The starting design is a nanobody against a STAS/SEC14 domain-containing protein from Flammeovirgaceae, possibly one domain of a longer chain.

Target sequence: MEAAKSTYLIILHDTEKELLEFVWQDTSNLIDQEFRKNLMIQKECVLKYKPKRILLHTQTFQMTISVETQHWVNNEILITWANTGVKKVAFLMTEEWIAQLSIEQAMAEETSNKFLTRYFKSRSEALEWLQS

Starting nanobody: QVQLQESGGGLVQPGGSLRLSCAASGTIFSILQQGWYRQAPGKERELVASILFMIILTYAESVEGRFTISRDNVKNTLYLQMNSLKPEDTAMYYCRDEYRGSWGQGTQVTVSS

Predicted complex (target, then binder):
Amino acid sequence: MEAAKSTYLIILHDTEKELLEFVWQDTSNLIDQEFRKNLMIQKECVLKYKPKRILLHTQTFQMTISVETQHWVNNEILITWANTGVKKVAFLMTEEWIAQLSIEQAMAEETSNKFLTRYFKSRSEALEWLQS
Amino acid sequence: QVQLQESGGGLVQPGGSLRLSCAASGTIFSILQQGWYRQAPGKERELVASILFMIILTYAESVEGRFTISRDNVKNTLYLQMNSLKPEDTAMYYCRDEYRGSWGQGTQVTVSS
């Protein structure tokens, strides 16, 4: 179910899976101000739905941000995910990007605050890991 | 435990280039958030460049357009390409695995005529 939409971002919610899915669009013209606005939309959805799981579609995502915006992301966005009870975050990347990882890197689960992260080339693989 | 080792520093003339490398040993180097910091004598350590979630890049305003952060996932190595170096870039440079809180030992970059 579509929970929110902007020029750069579509957010889908699945109540049964306790999942928010963040589908980023073309970000080539995105500036810090617009990036922050879209992340606030994500934050509002996390606060509203309190998902255990997040899936990000970032295959075409490229973004350079200021040091100030980096600190803001850490202190406003990522902290909110942890404090709201997010447990797992999966990133969808291109097959080319994933092929560069070692087997150990591809299988690694990274820990930050209270959630685990992993990278996948396919949505079905990501969903399997998120539900495990 | 992750142990980080920087290399590639040295003495270079203004306008020159250097490429810093940061290699990890031990377990797998975290790919979630990594960065380069620098500390000039008498100053606080400052963020120079970072990668968040492998997809979001950050640069200090003073180095944007001159420095490029990148990563070689196969070699498990973080890089900082430094072009058009200025005397004010003189500092000890450190890489950091942000999520594990690990620091490297540092590599000195000196830009002097």
């Amino acid at each position: 179910m579509e929970a929110a939409k902007s020029t750069y971002l579509i957010i889908l919610h699945d109540t049964e899976k306790e999942l928010l899915e963040f589908v980023w669009q073309d970000t080539s013209n995105l500036i810090d101000q617009e990036f922050r606005k879209n992340l606030m939309i994500q934050k509002e959805c996390v606060l509203k739905y309190k998902p255990k799981r997040i899936l990000l579609h970032t295959q075409t995502f490229q973004m350079t941000i200021s040091v100030e915006t980096q600190h803001w992301v850490n202190n406003e966005i990522l902290i909110t995910w942890a404090n709201t009870g997010v447990k797992k975050v999966a990133f969808l990347m291109t097959e080319e990007w994933i092929a560069q990882l070692s087997i150990e890197q591809a299988m690694a689960e990274e820990t930050s605050n209270k959630f685990l992260t992993r990278y996948f080339k396919s949505r079905s693989e990501a969903l399997e890991w998120l539900q495990s | 435990q992750v142990q980080l080792q920087e290399s590639g520093g040295g003495l270079v003339q203004p306008g020159g280039s250097l490429r810093l490398s940061c290699a990890a040993s031990g377990t797998i180097f975290s790919i979630l958030q990594q960065g380069w910091y620098r500390q000039a004598p008498g100053k606080e350590r400052e963020l120079v460049a970072s990668i968040l979630f492998m997809i979001i890049l950050t640069y200090a305003e003073s180095v944007e357009g001159r420095f490029t952060i990148s990563r070689d996932n196969v070699k498990n190595t973080l890089y900082l390409q430094m072009n058009s170096l200025k005397p004010e870039d003189t500092a000890m440079y450190y890489c950091r695995d942000e999520y594990r809180g690990s620091w490297g030992q540092g590599t000195q970059v000196t830009v002097s005529s």

Residues are numbered sequentially along each chain, not by an antibody scheme. All structures and binding effects here come from computation; none has been measured in a laboratory.

The nanobody sits mainly on CDR2. Its F53, M54, I55 and I56 rest against a largely hydrophobic target surface that includes F61, I65, L78, F91, M93 and W97, while L57 pairs its backbone with target M63 and I65. CDR1 lies near target E104, Q105 and E110, and CDR3 reaches target S112. Framework L47 touches target V67, and framework N73 and V74 meet target Q100.

Each step makes swaps in the nanobody and is compared with the working design, the best one so far.

## Step 1: S30L and L32V

In CDR1, S30 hydrogen-bonds to target E110, and L32 packs against target E110 and T117. With leucine and valine in their places, the variant comes out behind in the prediction. It has no reliable pose, so new contacts are unknown, though leucine cannot supply the serine's side-chain hydrogen bond.

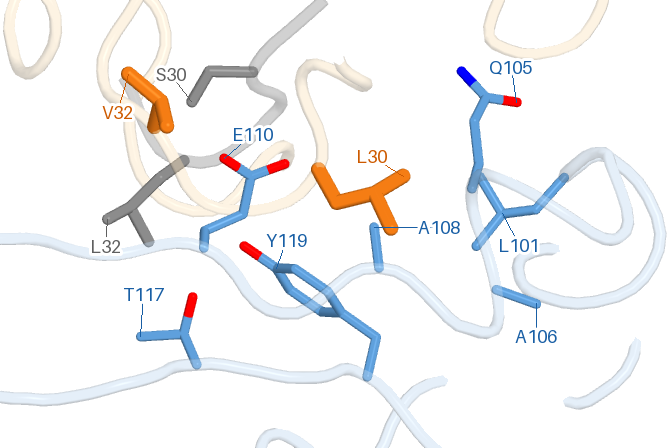
S30L and L32V overlaid on the earlier pose near E110 and T117, with old side chains gray, new ones orange and target residues blue. Each close-up shows one of several predicted models, with close polar atoms joined by dashes; the text goes by what most predictions agree on, which may be fewer bonds.

## Step 2: L32F and S50H

L32, lying against target E110 and T117, becomes phenylalanine. CDR2's S50, hydrogen-bonded to target Q70, becomes histidine. The result is a much poorer predicted binder, and its placement is uncertain. Both swaps add a ring, so crowding is one possible cause.

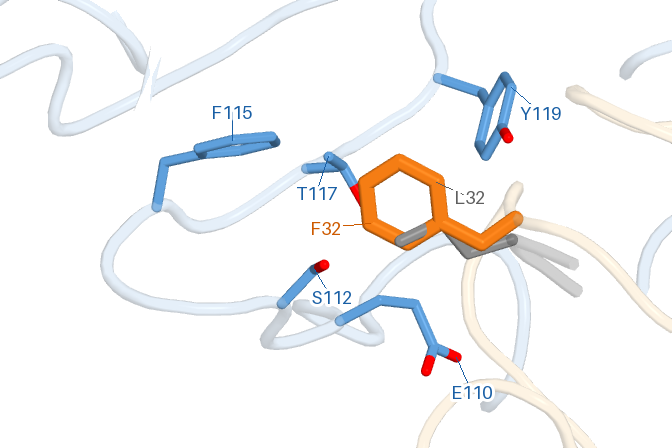
L32F overlaid on the earlier pose, near target E110, F115, T117 and Y119.

## Step 3: I56P and Y99S

I56 in CDR2 packs against target F61 and I65, and Y99 in CDR3 against target S112. Changing them to proline and serine is expected to hurt badly. No dependable pose emerges. Proline may distort the backbone just before the pairing at L57, and serine gives up most of the tyrosine's reach.

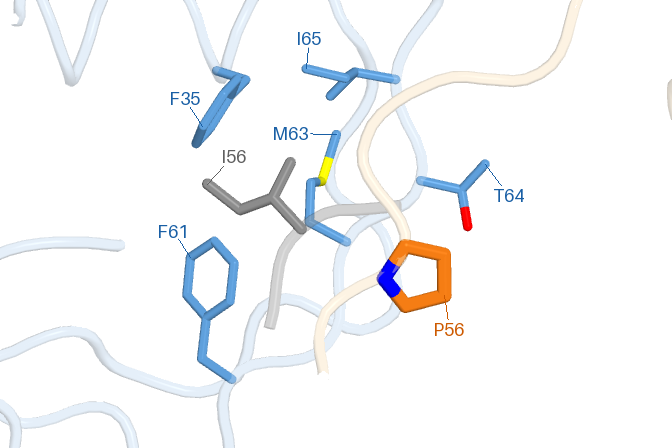
I56P overlaid on the earlier pose, near target F61, M63 and I65.

## Step 4: I55L and I56V

These swaps keep CDR2 aliphatic, at I55, which touches target T58, F61 and M93, and at I56, which touches target F61 and I65. By the score, the variant is far inferior, and it cannot be placed with confidence. Moving one branch and removing one carbon are small changes, which suggests that this surface is sensitive to shape.

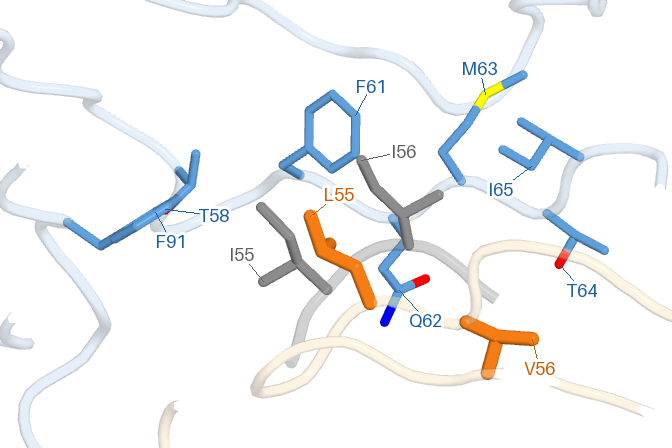
I55L and I56V overlaid on the earlier pose, near target T58, F61 and I65.

## Step 5: S30D and F53S

Aspartate replaces S30, the hydrogen-bond partner of target E110, and serine replaces CDR2's F53, which rests on target L78 and F91. The prediction puts this variant far behind, without settling on a pose. An acid beside a glutamate and the loss of a large hydrophobic ring are both plausible costs.

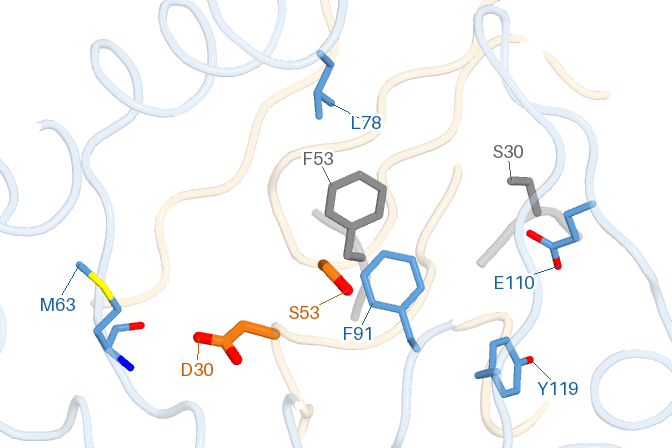
F53S and S30D, with target L78, F91 and E110.

## Step 6: I56T and L57I

I56 contacts target F61 and I65. Its neighbor L57 packs against target T64 and pairs its backbone with target M63 and I65. Threonine and isoleucine here make a far poorer predicted binder, with no trustworthy pose. The threonine hydroxyl may be a poor match for hydrophobic surroundings, but the isoleucine could also contribute.

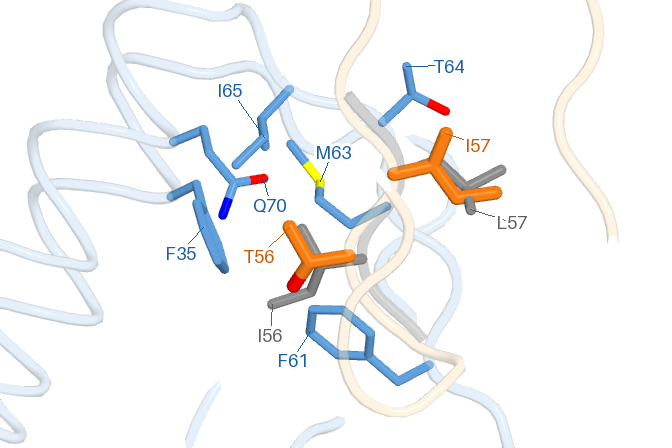
I56T and L57I overlaid on the earlier pose, near target F61, M63, T64 and I65.

## Step 7: M54N and Y99S

CDR2's M54, which lies against target W97 and Y119, becomes asparagine, and Y99, touching target S112, becomes serine. The pair is expected to hurt. The pose is unresolved, but a short polar amide probably covers aromatic rings less well than methionine does.

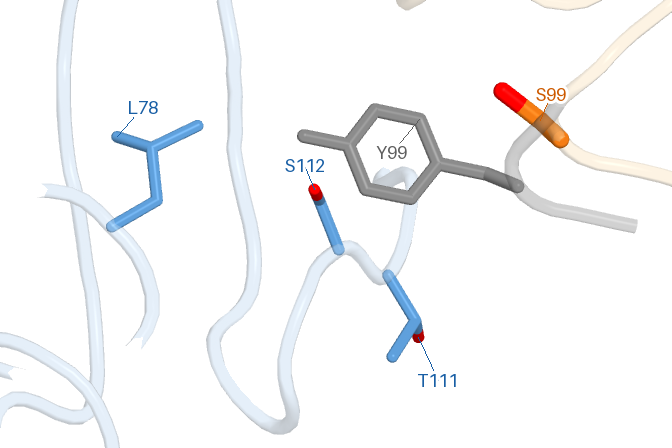
Y99S, with target T111 and S112.

## Step 8: I28N and L32K

In CDR1, I28 packs against target E104 and Q105, and L32 against target E110 and T117. With asparagine and lysine, the variant comes out ahead in the prediction and becomes the working design.

N28 hydrogen-bonds to target S102 and E104 while still touching Q105. K32 makes a backbone hydrogen bond with target E110 and packs against S112. Nearby, the nanobody's F29 and I31 gain contacts with target Q105, although S30 loses its bond to E110 and Y99 leaves S112. Polar side chains plausibly suit this glutamate-rich patch, but the two swaps cannot be credited separately.

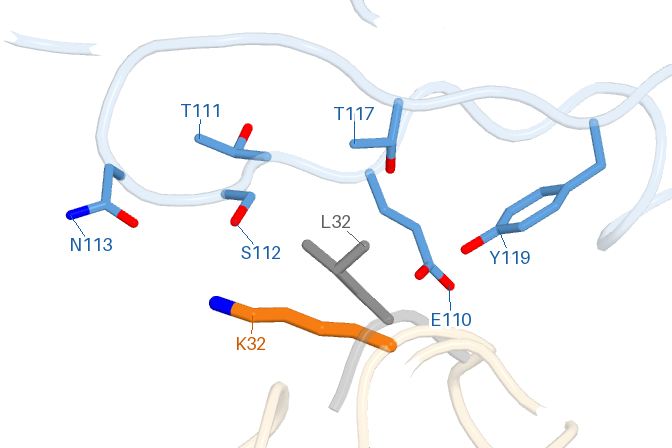
L32K, with target E110, S112 and T117.

## Step 9: K32L and I56V

K32, in contact with target E110 and S112, returns to leucine, and I56, on target F61 and I65, shortens to valine. This variant is far inferior by the score and has no convincing pose. It shares I56V with step 4, which casts suspicion on the valine, though losing the lysine may matter too.

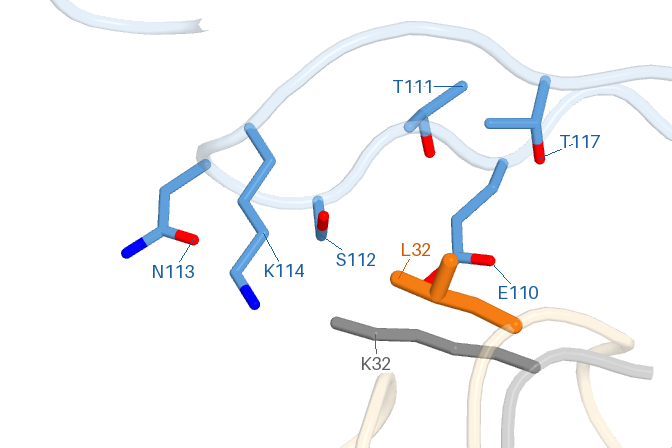
K32L, with target E110, S112 and T117.

## Step 10: S30D and L57T

S30 now only grazes target E110, while L57 packs against target T64 and pairs with the M63 and I65 backbone. Aspartate and threonine at these positions give a poorer predicted binder.

T57 keeps the pairing and hydrogen-bonds to target T64. D30, however, sits close to the like-charged target E110, and the nanobody's I31 and K32 lose their backbone bonds to that residue. Repulsion may be unsettling CDR1, outweighing some added CDR2 packing.

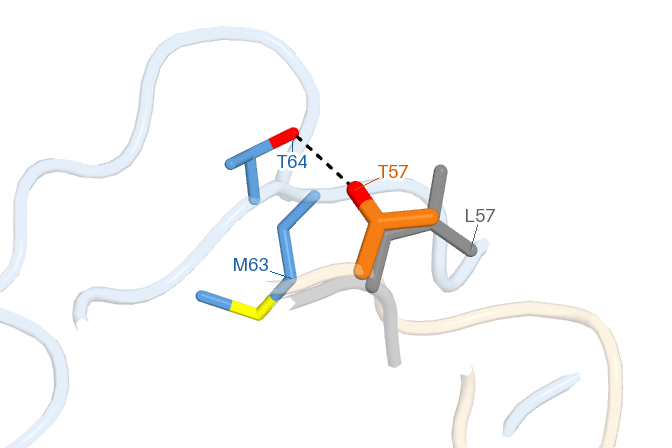
L57T, with target M63 and T64.

## Step 11: T58V and Y99M

CDR2's T58 packs against target I65, V67 and Q70 and hydrogen-bonds to Q70. Y99 now lies against target E110 and T111, bonding to the T111 backbone. Valine and methionine are expected to help greatly, and both are carried into the working design.

V58 keeps the same packing partners without the hydrogen bond, and M99 touches target S112. The nanobody's F53 and M54 gain contacts with target Y119, and K32 packs against E110, while N28's bond to target S102 disappears. Valine is shaped like threonine and may better suit the hydrophobic I65 and V67. Flexible methionine may leave K32 more room. Either swap could be behind the gain.

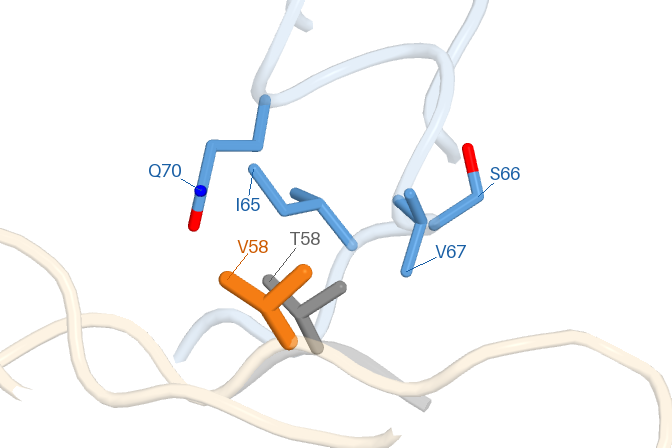
T58V, with target I65, V67 and Q70.

## Step 12: L52F and Y59P

In CDR2, L52 brushes target Q70, V73 and N74. Y59 packs against target T64 and pairs its backbone with target I65 and V67. With phenylalanine and proline, the design falls far behind in the prediction and lacks a reliable pose. Proline has no backbone NH to donate, so it probably disrupts the pairing. The effect of phenylalanine is unclear.

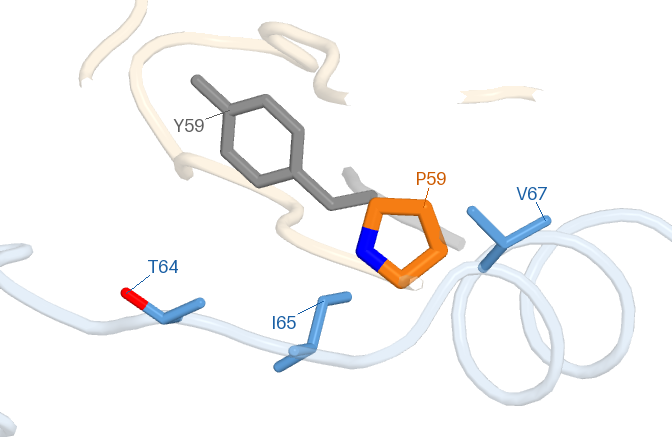
Y59P, with target T64, I65 and V67.

## Step 13: K32L and I55G

K32 now hydrogen-bonds to the backbone of target A108 and T117 and packs against E110 and Y119. I55 sits among target T58, F91, M93 and W97. Swapping them for leucine and glycine is expected to hurt severely.

L32 packs against target F91 and Y119 but loses the lysine's hydrogen bonds. G55 gains a backbone bond with target M63 but has no side chain to pack. The nanobody's F53 and M54 also lose contacts with target Y119. An unfilled hydrophobic site and the missing lysine bonds probably both count.

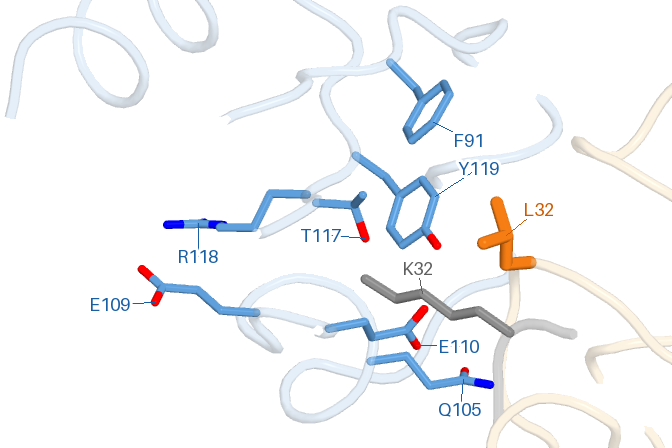
K32L, with target F91, E110, T117 and Y119.

## Step 14: I31D and F53L

CDR1's I31, in light contact with target Q105 and E110, becomes aspartate. F53, which packs against target L78 and F91 and makes a backbone bond with Y119, becomes leucine. The score rates the variant far inferior.

D31 lies against target L101, an unpromising partner for a charge. L53 touches target F91 and Y119 and forms a backbone bond with W97, but no longer reaches L78. The smaller side chain may underfill the site.

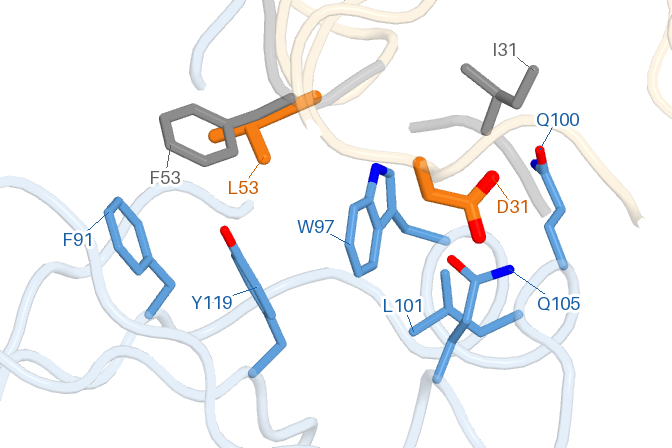
F53L and I31D with the earlier binder overlaid on the new pose, near target F91, W97, L101 and Y119.

## Step 15: S30H and I56L

S30 has little contact with target E110, whereas I56 packs against target F61, M63 and I65. Histidine and leucine leave the variant behind in the prediction.

H30 packs against target A108 and E110 and hydrogen-bonds to E110. L56 reaches target F35 and keeps F61 and M63 but loses I65, and the nanobody's L57 loses its backbone bond with M63. The altered branching may shift CDR2 enough to outweigh the histidine's new contacts.

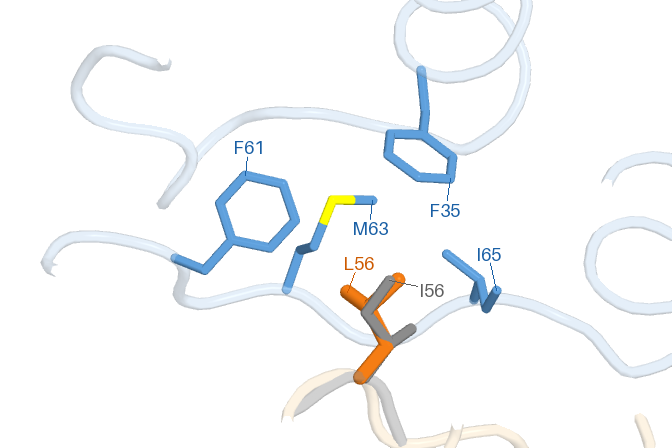
I56L, with target F35, F61, M63 and I65.

## What this target wants

The best design is the one from step 11, carrying I28N, L32K, T58V and Y99M. It is a far better predicted binder than the start, and its interface is modelled with confidence.

Final nanobody: QVQLQESGGGLVQPGGSLRLSCAASGTNFSIKQQGWYRQAPGKERELVASILFMIILVYAESVEGRFTISRDNVKNTLYLQMNSLKPEDTAMYYCRDEMRGSWGQGTQVTVSS

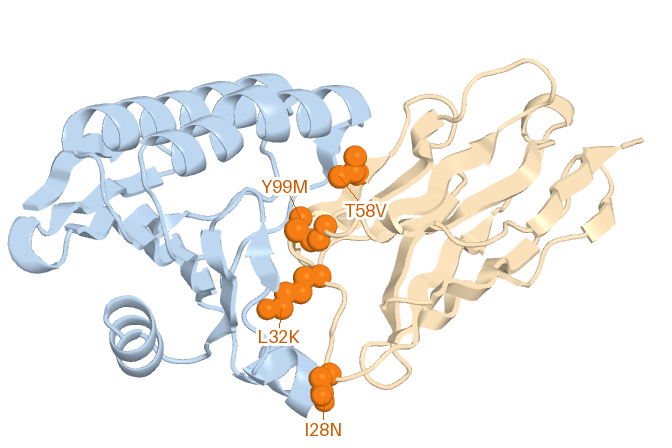
The final complex, with the target pale blue, the nanobody pale orange and side chains changed from the start as orange spheres.

Every step changes two residues, so preferences at single positions are inferences. The predictions favor a closely fitted hydrophobic CDR2: an aromatic F53 against target L78 and F91, methionine at 54 against W97 and Y119, and isoleucine at 55 and 56 against the surface around M93, F61 and I65. Nanobody L57 and Y59 should keep their backbone pairing with target M63, I65 and V67, with valine at 58 between them and a small S50 bonding to target Q70.

Around the target's glutamates, the predictions favor polar and positive groups: asparagine at 28, lysine at 32 reaching the A108 and T117 backbone, and the nanobody's R100, which forms a salt bridge with E110 in the final model. Methionine at 99 fits beside target S112.

The changes to avoid, by the same predictions, are aspartate at 30 or 31, proline in or beside the paired backbone, and smaller or more polar side chains at 53 to 56. Even a leucine or valine for one of the central isoleucines appears only in variants that fall behind.